# A nanobody against a putative PIN family toxin

The starting design is a nanobody (VHH) of 112 residues, aimed at a putative toxin-antitoxin system toxin component of the PIN family from Pseudomonadota. None of these binders has been made or assayed; all structures and binding effects are predictions.

Target sequence: MKAMLLDTNVLVAALSSARGASYALLQAVASARLRMVASPAVWLEYESVLKRDEIRALHGFSVDQVDAFLSALAVWVEPVILHYIWRPQLRDPGDEMVLEAAVNARVHALVTCNVRDFSMVAPRFSLAVKTPAQALAFLEDAL

Starting nanobody: EVQLVESGGGLVQAGGSLRLSCVASGITISTYAMAWYRQPPGNERDWVATIARGVTRYADSVKGRFTVSRDNAKNTLYLQMNSLEPEDTATYYCWDFMLKIWGQGTLVTVSS

A model of the two together, with the target as the first chain:
Amino acid sequence: MKAMLLDTNVLVAALSSARGASYALLQAVASARLRMVASPAVWLEYESVLKRDEIRALHGFSVDQVDAFLSALAVWVEPVILHYIWRPQLRDPGDEMVLEAAVNARVHALVTCNVRDFSMVAPRFSLAVKTPAQALAFLEDAL
Amino acid sequence: EVQLVESGGGLVQAGGSLRLSCVASGITISTYAMAWYRQPPGNERDWVATIARGVTRYADSVKGRFTVSRDNAKNTLYLQMNSLEPEDTATYYCWDFMLKIWGQGTLVTVSS
Repeated sequence: MKAMLLDTNVLVAALSSARGASYALLQAVASARLRMVASPAVWLEYESVLKRDEIRALHGFSVDQVDAFLSALAVWVEPVILHYIWRPQLRDPGDEMVLEAAVNARVHALVTCNVRDFSMVAPRFSLAVKTPAQALAFLEDAL
Repeated sequence: EVQLVESGGGLVQAGGSLRLSCVASGITISTYAMAWYRQPPGNERDWVATIARGVTRYADSVKGRFTVSRDNAKNTLYLQMNSLEPEDTATYYCWDFMLKIWGQGTLVTVSS
């Protein structure tokens, strides 16, 4: 079964529209057709970003609904154990935490709406970086 | 069109029990994560309980008194409410996280 790390922007997209690949990936996670991983740092970023006023305007959840969603997501998500530590490779600390979790979990893909944020560094770790559409196609081919 | 329909509300004496049902209608959909919320008169909706793949979680105010369960064959979510208190008086709603839809609500009134 494929394992993926979903960048926060993929969760925002999935919760903001039932159309598109981000929602389909989250459905696959919810139905145990896709393994999703997260580290504690990535998890804290999920909570922080999903609770921002401008982000809640996109997905329509109240703060309490975000908490309830994260409680459900915690049932689905596998924790990442960090074994490898390296010097920062990226300017954005949020992107660095995502890279760290993806490499440590040895995921089949890091999924993000912004592949450019990782394109220069991901080959150093033999890490596949995919858009939600590419990740969905990758998942469907392996079924 | 998919809808969630709550039922089973009514008037009950303090200390009594009720069982609420939430049924998806329109088409049969396998639901992966659902929640119960309640809205006391004149207040905001409060979270009551969540179920995701058989794992349940409860608000502190209802732990030990309320039990959420699901019958996948009937596409139905249940809320068993025991030892009801007047503070449990509210309109109860079910919520589906993937469909992002609410039910219509069912009123529970607990009298002293």

Numbering runs sequentially along each chain, without an antibody numbering scheme.

The nanobody sits on a largely helical surface. In CDR1, its Tyr32 rests on target Ala30 and Ser31, and its Ala33 on Trp76. In CDR2, Arg53 hydrogen-bonds to the target backbone, while Ala52, Val55 and Arg57 cover the target helix from Ser71 to Val75. In CDR3, Trp95 and Lys100 meet target Phe61, Phe97 lies against Ala68 and Phe69, and Met98 reaches Tyr23, Leu26 and Gln27. Framework Trp102 touches target Gln65.

Each mutant is built from and compared with the incumbent, the leading design at that point. Edited positions are always the binder's.

## 1. Leu99Tyr

With Leu99Tyr in CDR3, predicted affinity falls sharply. The leucine only grazes target Tyr23, yet the mutant has no reliably modelled pose. So slight a contact does not explain the loss, though a bulky ring might disturb the neighbouring binder residues Met98 and Lys100, which both hydrogen-bond to the target.

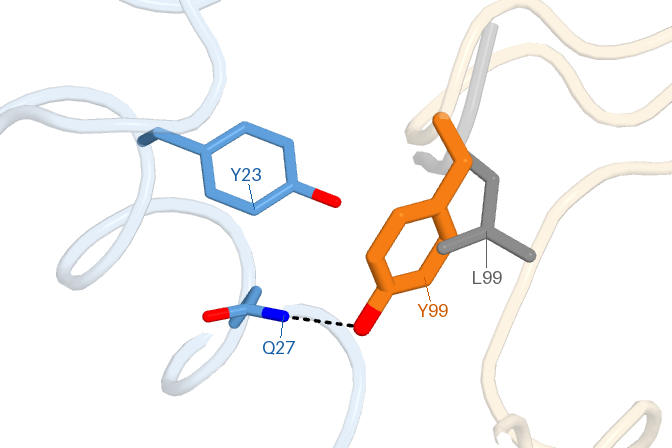
Leu99Tyr near target Tyr23 and Gln27, with the old side chain in gray, the new one in orange and target residues in blue. The close-ups each come from a single predicted structure, whose polar contacts are dashed; a bond that most other predictions lack is treated as absent in the text.

## 2. Phe97Trp

Phe97Trp, also in CDR3, brings a steep fall in predicted affinity. The phenylalanine lies against target Ala68 and Phe69, a nonpolar patch well suited to a benzene ring. With tryptophan, the complex cannot be modelled with confidence, suggesting that the larger indole does not fit this space.

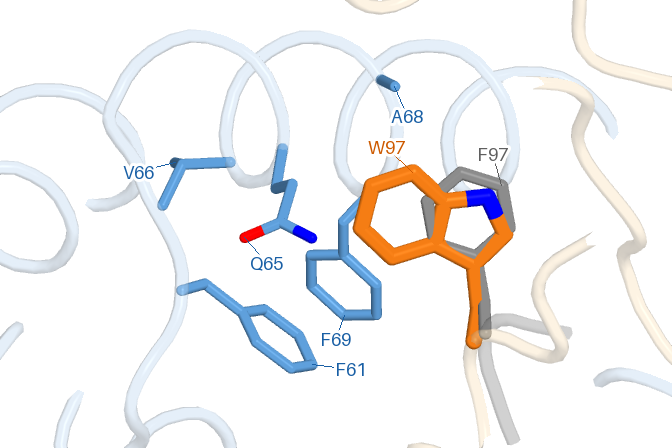
Phe97Trp beside target Phe61, Gln65, Ala68 and Phe69.

## 3. Arg53Lys

Predicted affinity rises with Arg53Lys in CDR2, and this mutant becomes the incumbent. The arginine hydrogen-bonds to the backbone of target Val29 and Ala30 and touches target Ala32 and Trp76. Lysine gives up those bonds and lies against Val75 and Trp76, where its methylene chain suits the nonpolar surface.

Contacts change elsewhere too. Binder Ala33 leaves Trp76, while binder Tyr32 gains contact with target Phe69 and Ala72 and a hydrogen bond to the Phe69 backbone. The benefit may therefore come partly from better seating of CDR1.

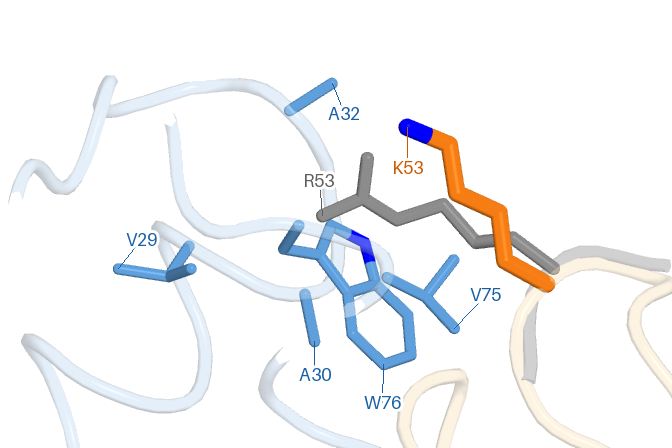
Arg53Lys among target Val29, Ala30, Ala32, Val75 and Trp76.

## 4. Tyr32Lys, Lys53Arg and Thr56Ser

Combining Tyr32Lys in CDR1 with Lys53Arg and Thr56Ser in CDR2 makes predicted affinity fall heavily. In the incumbent, Tyr32 nestles among target Ala30, Phe69, Ala72, Leu73 and Trp76 and hydrogen-bonds to the backbone of Phe69 and Leu73. Lys53 meets Val75 and Trp76, while Thr56 has no lasting contact. The mutant finds no dependable pose. Losing the ring is a plausible cause, but this comparison cannot separate the edits.

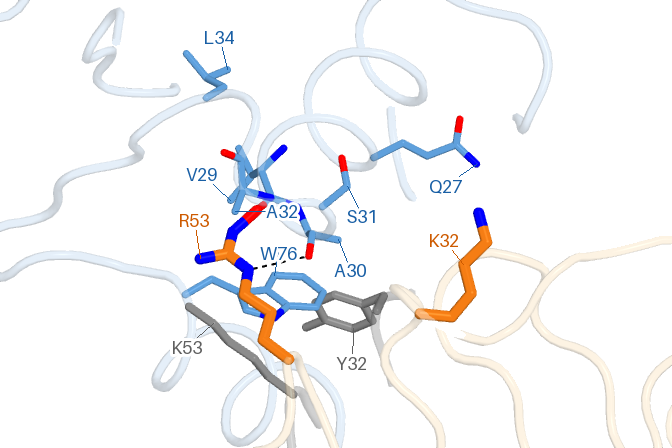
Lys53Arg and Tyr32Lys near target Val29, Ala30, Ser31 and Trp76.

## 5. Tyr32Lys

On its own, Tyr32Lys also causes a large fall in predicted affinity and leaves the pose uncertain. This edit is thus sufficient for a loss like the previous one. The tyrosine occupies a hydrophobic pocket lined by target Phe69, Leu73 and Trp76, where a flexible, charged side chain is probably a poor substitute for a flat ring.

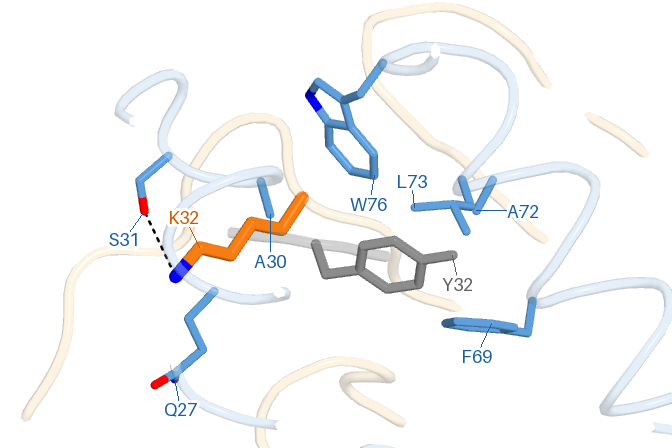
Tyr32Lys with target Ala30, Phe69, Ala72, Leu73 and Trp76.

## 6. Arg57Gln

Arg57Gln in CDR2 raises predicted affinity and joins Lys53 in the incumbent. The arginine rests on target Ser71 and hydrogen-bonds to both its side chain and its backbone. Glutamine keeps the packing and the backbone bond only. No new contact accounts for the gain, but a shorter, neutral amide may make that bond at a lower cost in desolvation and flexibility.

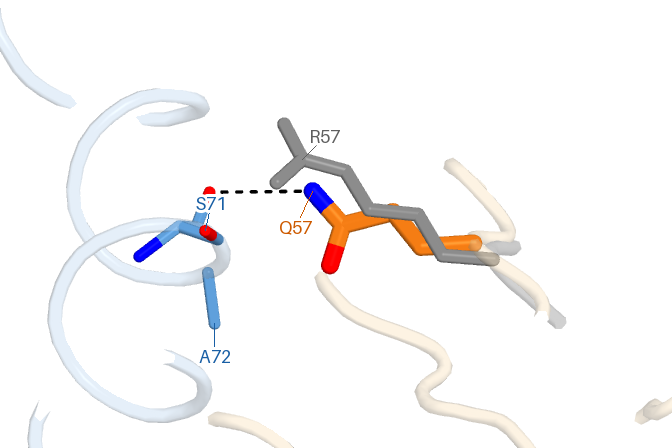
Arg57Gln beside target Ser71 and Ala72.

## 7. Phe97Pro

Predicted affinity falls a long way with Phe97Pro. In the incumbent, the CDR3 phenylalanine contacts target Phe61 as well as Ala68 and Phe69; the mutant cannot be placed reliably. Proline removes the aromatic surface and constrains the backbone. Together with the tryptophan result, this suggests a site particular about size and shape.

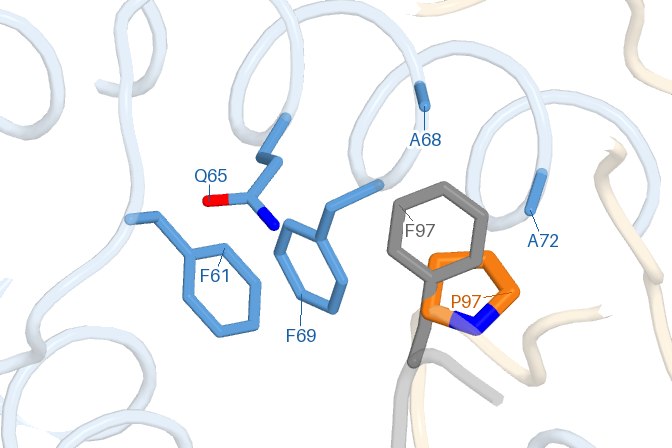
Phe97Pro near target Phe61, Ala68 and Phe69.

## 8. Val55Ile

Val55Ile in CDR2 lowers predicted affinity. Both side chains touch target Val75 and nothing else, so the added carbon finds no new partner. The contacts do not explain the fall, but extra hydrophobic bulk brings no benefit here.

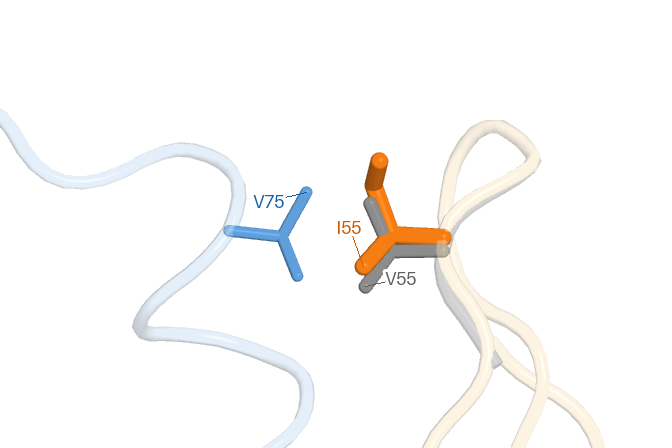
Val55Ile next to target Val75.

## 9. Thr28Asp

With Thr28Asp in CDR1, predicted affinity falls. Neither residue holds a consistent contact with the target, so the interface offers no direct explanation. The added negative charge or a change in the loop's preferred shape could be responsible.

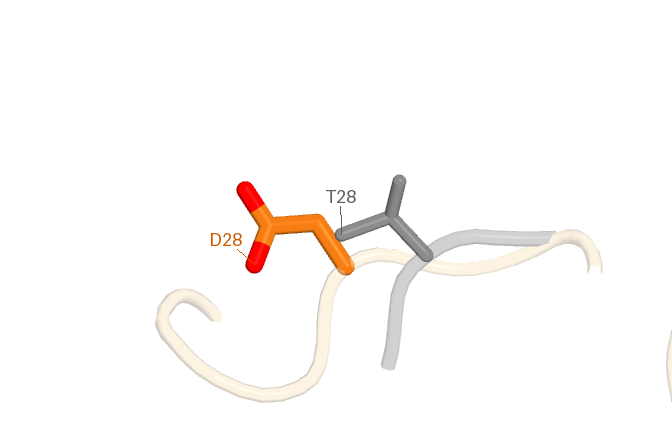
Thr28Asp, with no target residue close enough to be drawn.

## 10. Tyr32Lys with Gln57 present

Repeated on the incumbent that now carries Gln57, Tyr32Lys again produces a sharp fall in predicted affinity. The tyrosine has the same pocket contacts and the same bonds to the backbone of target Phe69 and Leu73, and the lysine mutant again lacks a trustworthy pose. The improvement at position 57 does not offset the loss.

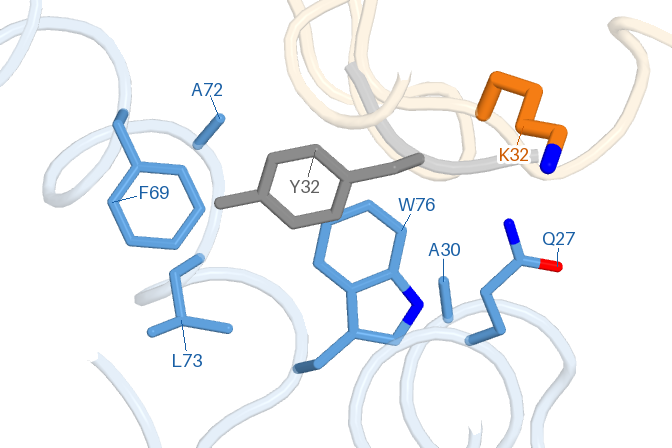
Tyr32Lys amid target Ala30, Phe69, Ala72, Leu73 and Trp76.

## 11. Ala52Leu, Gln57Leu and Leu99Val

Predicted affinity falls steeply when Ala52Leu and Gln57Leu in CDR2 accompany Leu99Val in CDR3. Ala52 sits against target Ala72 and Trp76, where leucine may be too large. At position 57, leucine has no polar group to bond with target Ser71, while Leu99 has only its faint contact with Tyr23 to lose. No convincing complex emerges, and the loss cannot be assigned to one edit.

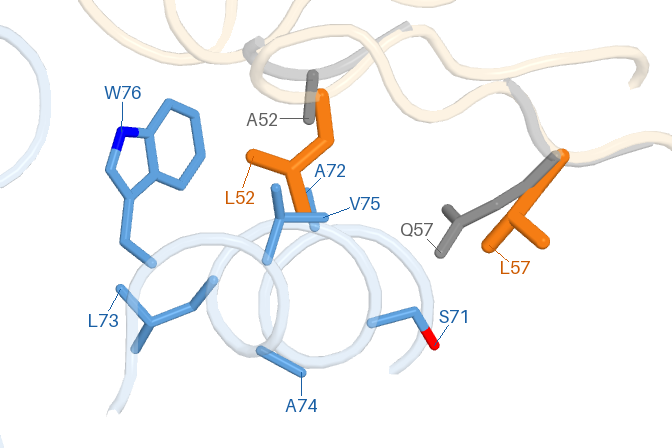
Ala52Leu and Gln57Leu near target Ser71, Ala72, Val75 and Trp76, with the mutant laid onto the earlier design's pose.

## 12. Thr50Lys, Gln57Val and Leu99Phe

The mutant carrying Thr50Lys, Gln57Val and Leu99Phe shows a large fall in predicted affinity. Thr50, in CDR2, just brushes target Ala68 and Ala72, which offer a charged lysine no complementary side chain. Valine cannot reproduce the glutamine's hydrogen bond to Ser71, and phenylalanine puts a ring at position 99, near target Tyr23. Any of these could contribute, and the pose is too uncertain to say which.

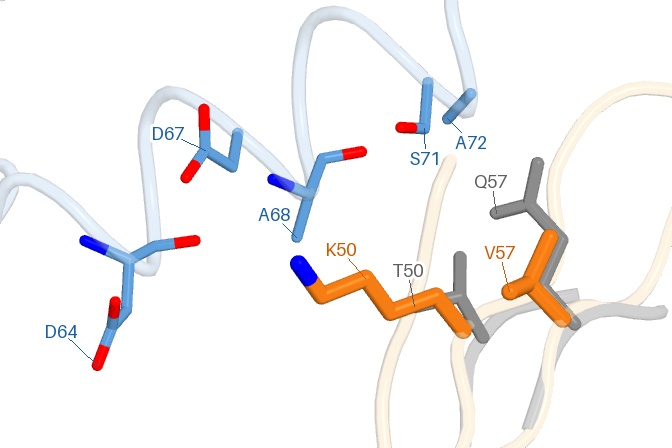
Thr50Lys and Gln57Val near target Asp67, Ala68, Ser71 and Ala72, with the mutant overlaid on the earlier design's pose.

## 13. Thr31Arg, Tyr32Phe and Thr56Gly

Together, Thr31Arg and Tyr32Phe in CDR1 and Thr56Gly in CDR2 raise predicted affinity, and all three pass into the incumbent. Binder Thr31 only skims target Gln27, Ala30, Ser31 and Trp76, whereas arginine settles against Ala30. Phe32 retains the tyrosine's nonpolar contacts but has no hydroxyl and loses the backbone hydrogen bonds. Position 56 makes no stable contact before or after.

No edit can take sole credit. The result does show that those hydrogen bonds are dispensable in this combination, pointing to the ring as the important feature at position 32.

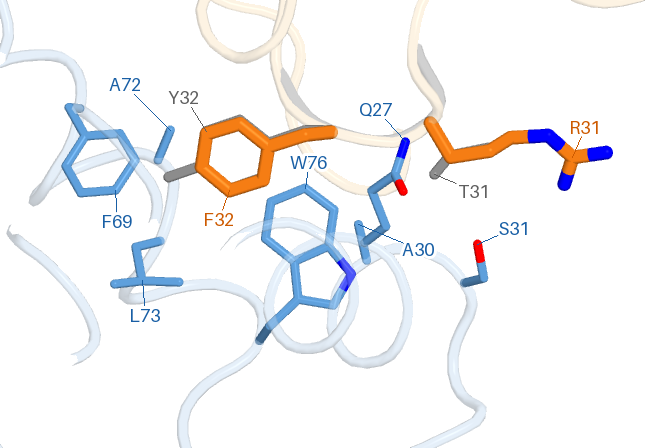
Tyr32Phe and Thr31Arg beside target Ala30, Phe69, Ala72, Leu73 and Trp76.

## 14. Arg31Thr, Phe32Lys and Gln57Arg

Arg31Thr, Phe32Lys and Gln57Arg together make predicted affinity fall sharply. They replace the arginine against target Ala30, the ring in the hydrophobic pocket and the glutamine bonded to Ser71, leaving no credible pose. Lysine at 32 and arginine at 57 have each compared poorly before, so both may contribute.

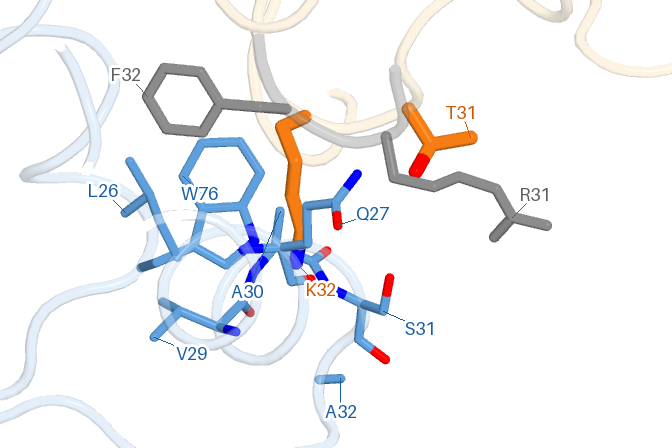
Phe32Lys and Arg31Thr near target Gln27, Ala30, Ser31 and Trp76, with the mutant superimposed on the earlier design's pose.

## 15. Phe97Tyr, Leu99Glu and Lys100Met

A heavy fall in predicted affinity follows Phe97Tyr, Leu99Glu and Lys100Met, all in CDR3. In the incumbent, Lys100 lies along target Phe61 and hydrogen-bonds to the backbone of Leu15 and His59, bonds that methionine's side chain cannot donate. Tyrosine adds a hydroxyl by target Phe61, Ala68 and Phe69, and glutamate brings charge near Tyr23. The mutant's placement is unreliable, and the individual effects remain unresolved.

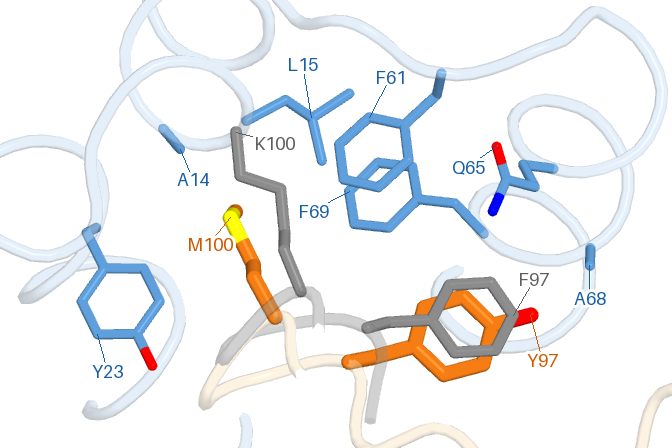
Lys100Met and Phe97Tyr near target Leu15, Phe61, Ala68 and Phe69.

## 16. Phe32Lys

Phe32Lys alone lowers predicted affinity, though less drastically than the earlier lysine mutants. This time a pose survives. Where phenylalanine contacts target Ala30, Phe69, Ala72, Leu73 and Trp76, lysine only grazes Trp76.

Binder Ala33 and Trp47 gain contact with target Trp76 and Ala68, respectively. However, binder Arg31 leaves Ala30, and Met98 loses both its contact with Gln27 and its hydrogen bond to Tyr23. The ring appears to help seat CDR3 as well as fill its own pocket.

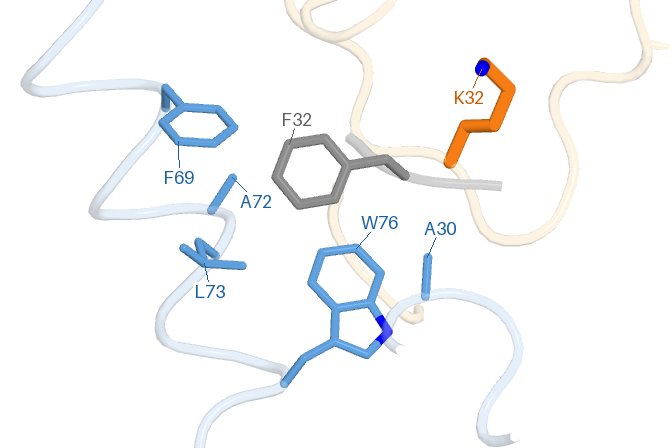
Phe32Lys with target Ala30, Phe69, Ala72, Leu73 and Trp76.

## What the predictions favor

The best design overall is mutant 13, which differs from the start by Thr31Arg, Tyr32Phe, Arg53Lys, Thr56Gly and Arg57Gln. Its predicted affinity is far higher, and its interface is modelled with confidence.

Final nanobody: EVQLVESGGGLVQAGGSLRLSCVASGITISRFAMAWYRQPPGNERDWVATIAKGVGQYADSVKGRFTVSRDNAKNTLYLQMNSLEPEDTATYYCWDFMLKIWGQGTLVTVSS

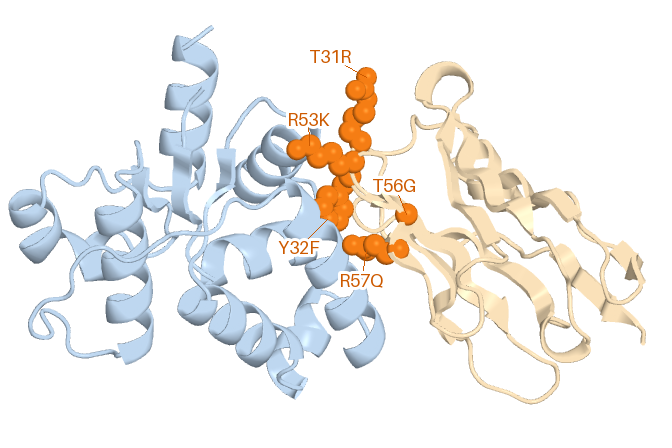
The whole final complex, with the target in pale blue, the binder in pale orange and side chains that differ from the start as orange spheres.

The predictions favor aromatic rings at two binder positions. Position 32 wants phenylalanine or tyrosine among target Ala30, Phe69, Ala72, Leu73 and Trp76. Position 97 wants phenylalanine against Phe61, Ala68 and Phe69.

In CDR2, they favor lysine over arginine at 53, against target Val75 and Trp76, valine over isoleucine at 55, and glutamine over arginine at 57, bonded to Ser71. A small residue at 52 seems prudent, although Ala52 is never changed alone. Arg31 and Gly56 are supported only as a set with Phe32.

The rest of the modelled interface rests on CDR3: Trp95 against target Phe61 and Gln65, Met98 against Tyr23, Leu26 and Gln27, and Lys100 donating hydrogen bonds to the Leu15 and His59 backbone. The case for these residues comes from their contacts, since none is edited in isolation.

The predictions argue most clearly against lysine at 32 and tryptophan or proline at 97. They also disfavor tyrosine at 99 and aspartate at 28, so a position with little or no target contact should not be assumed free to change.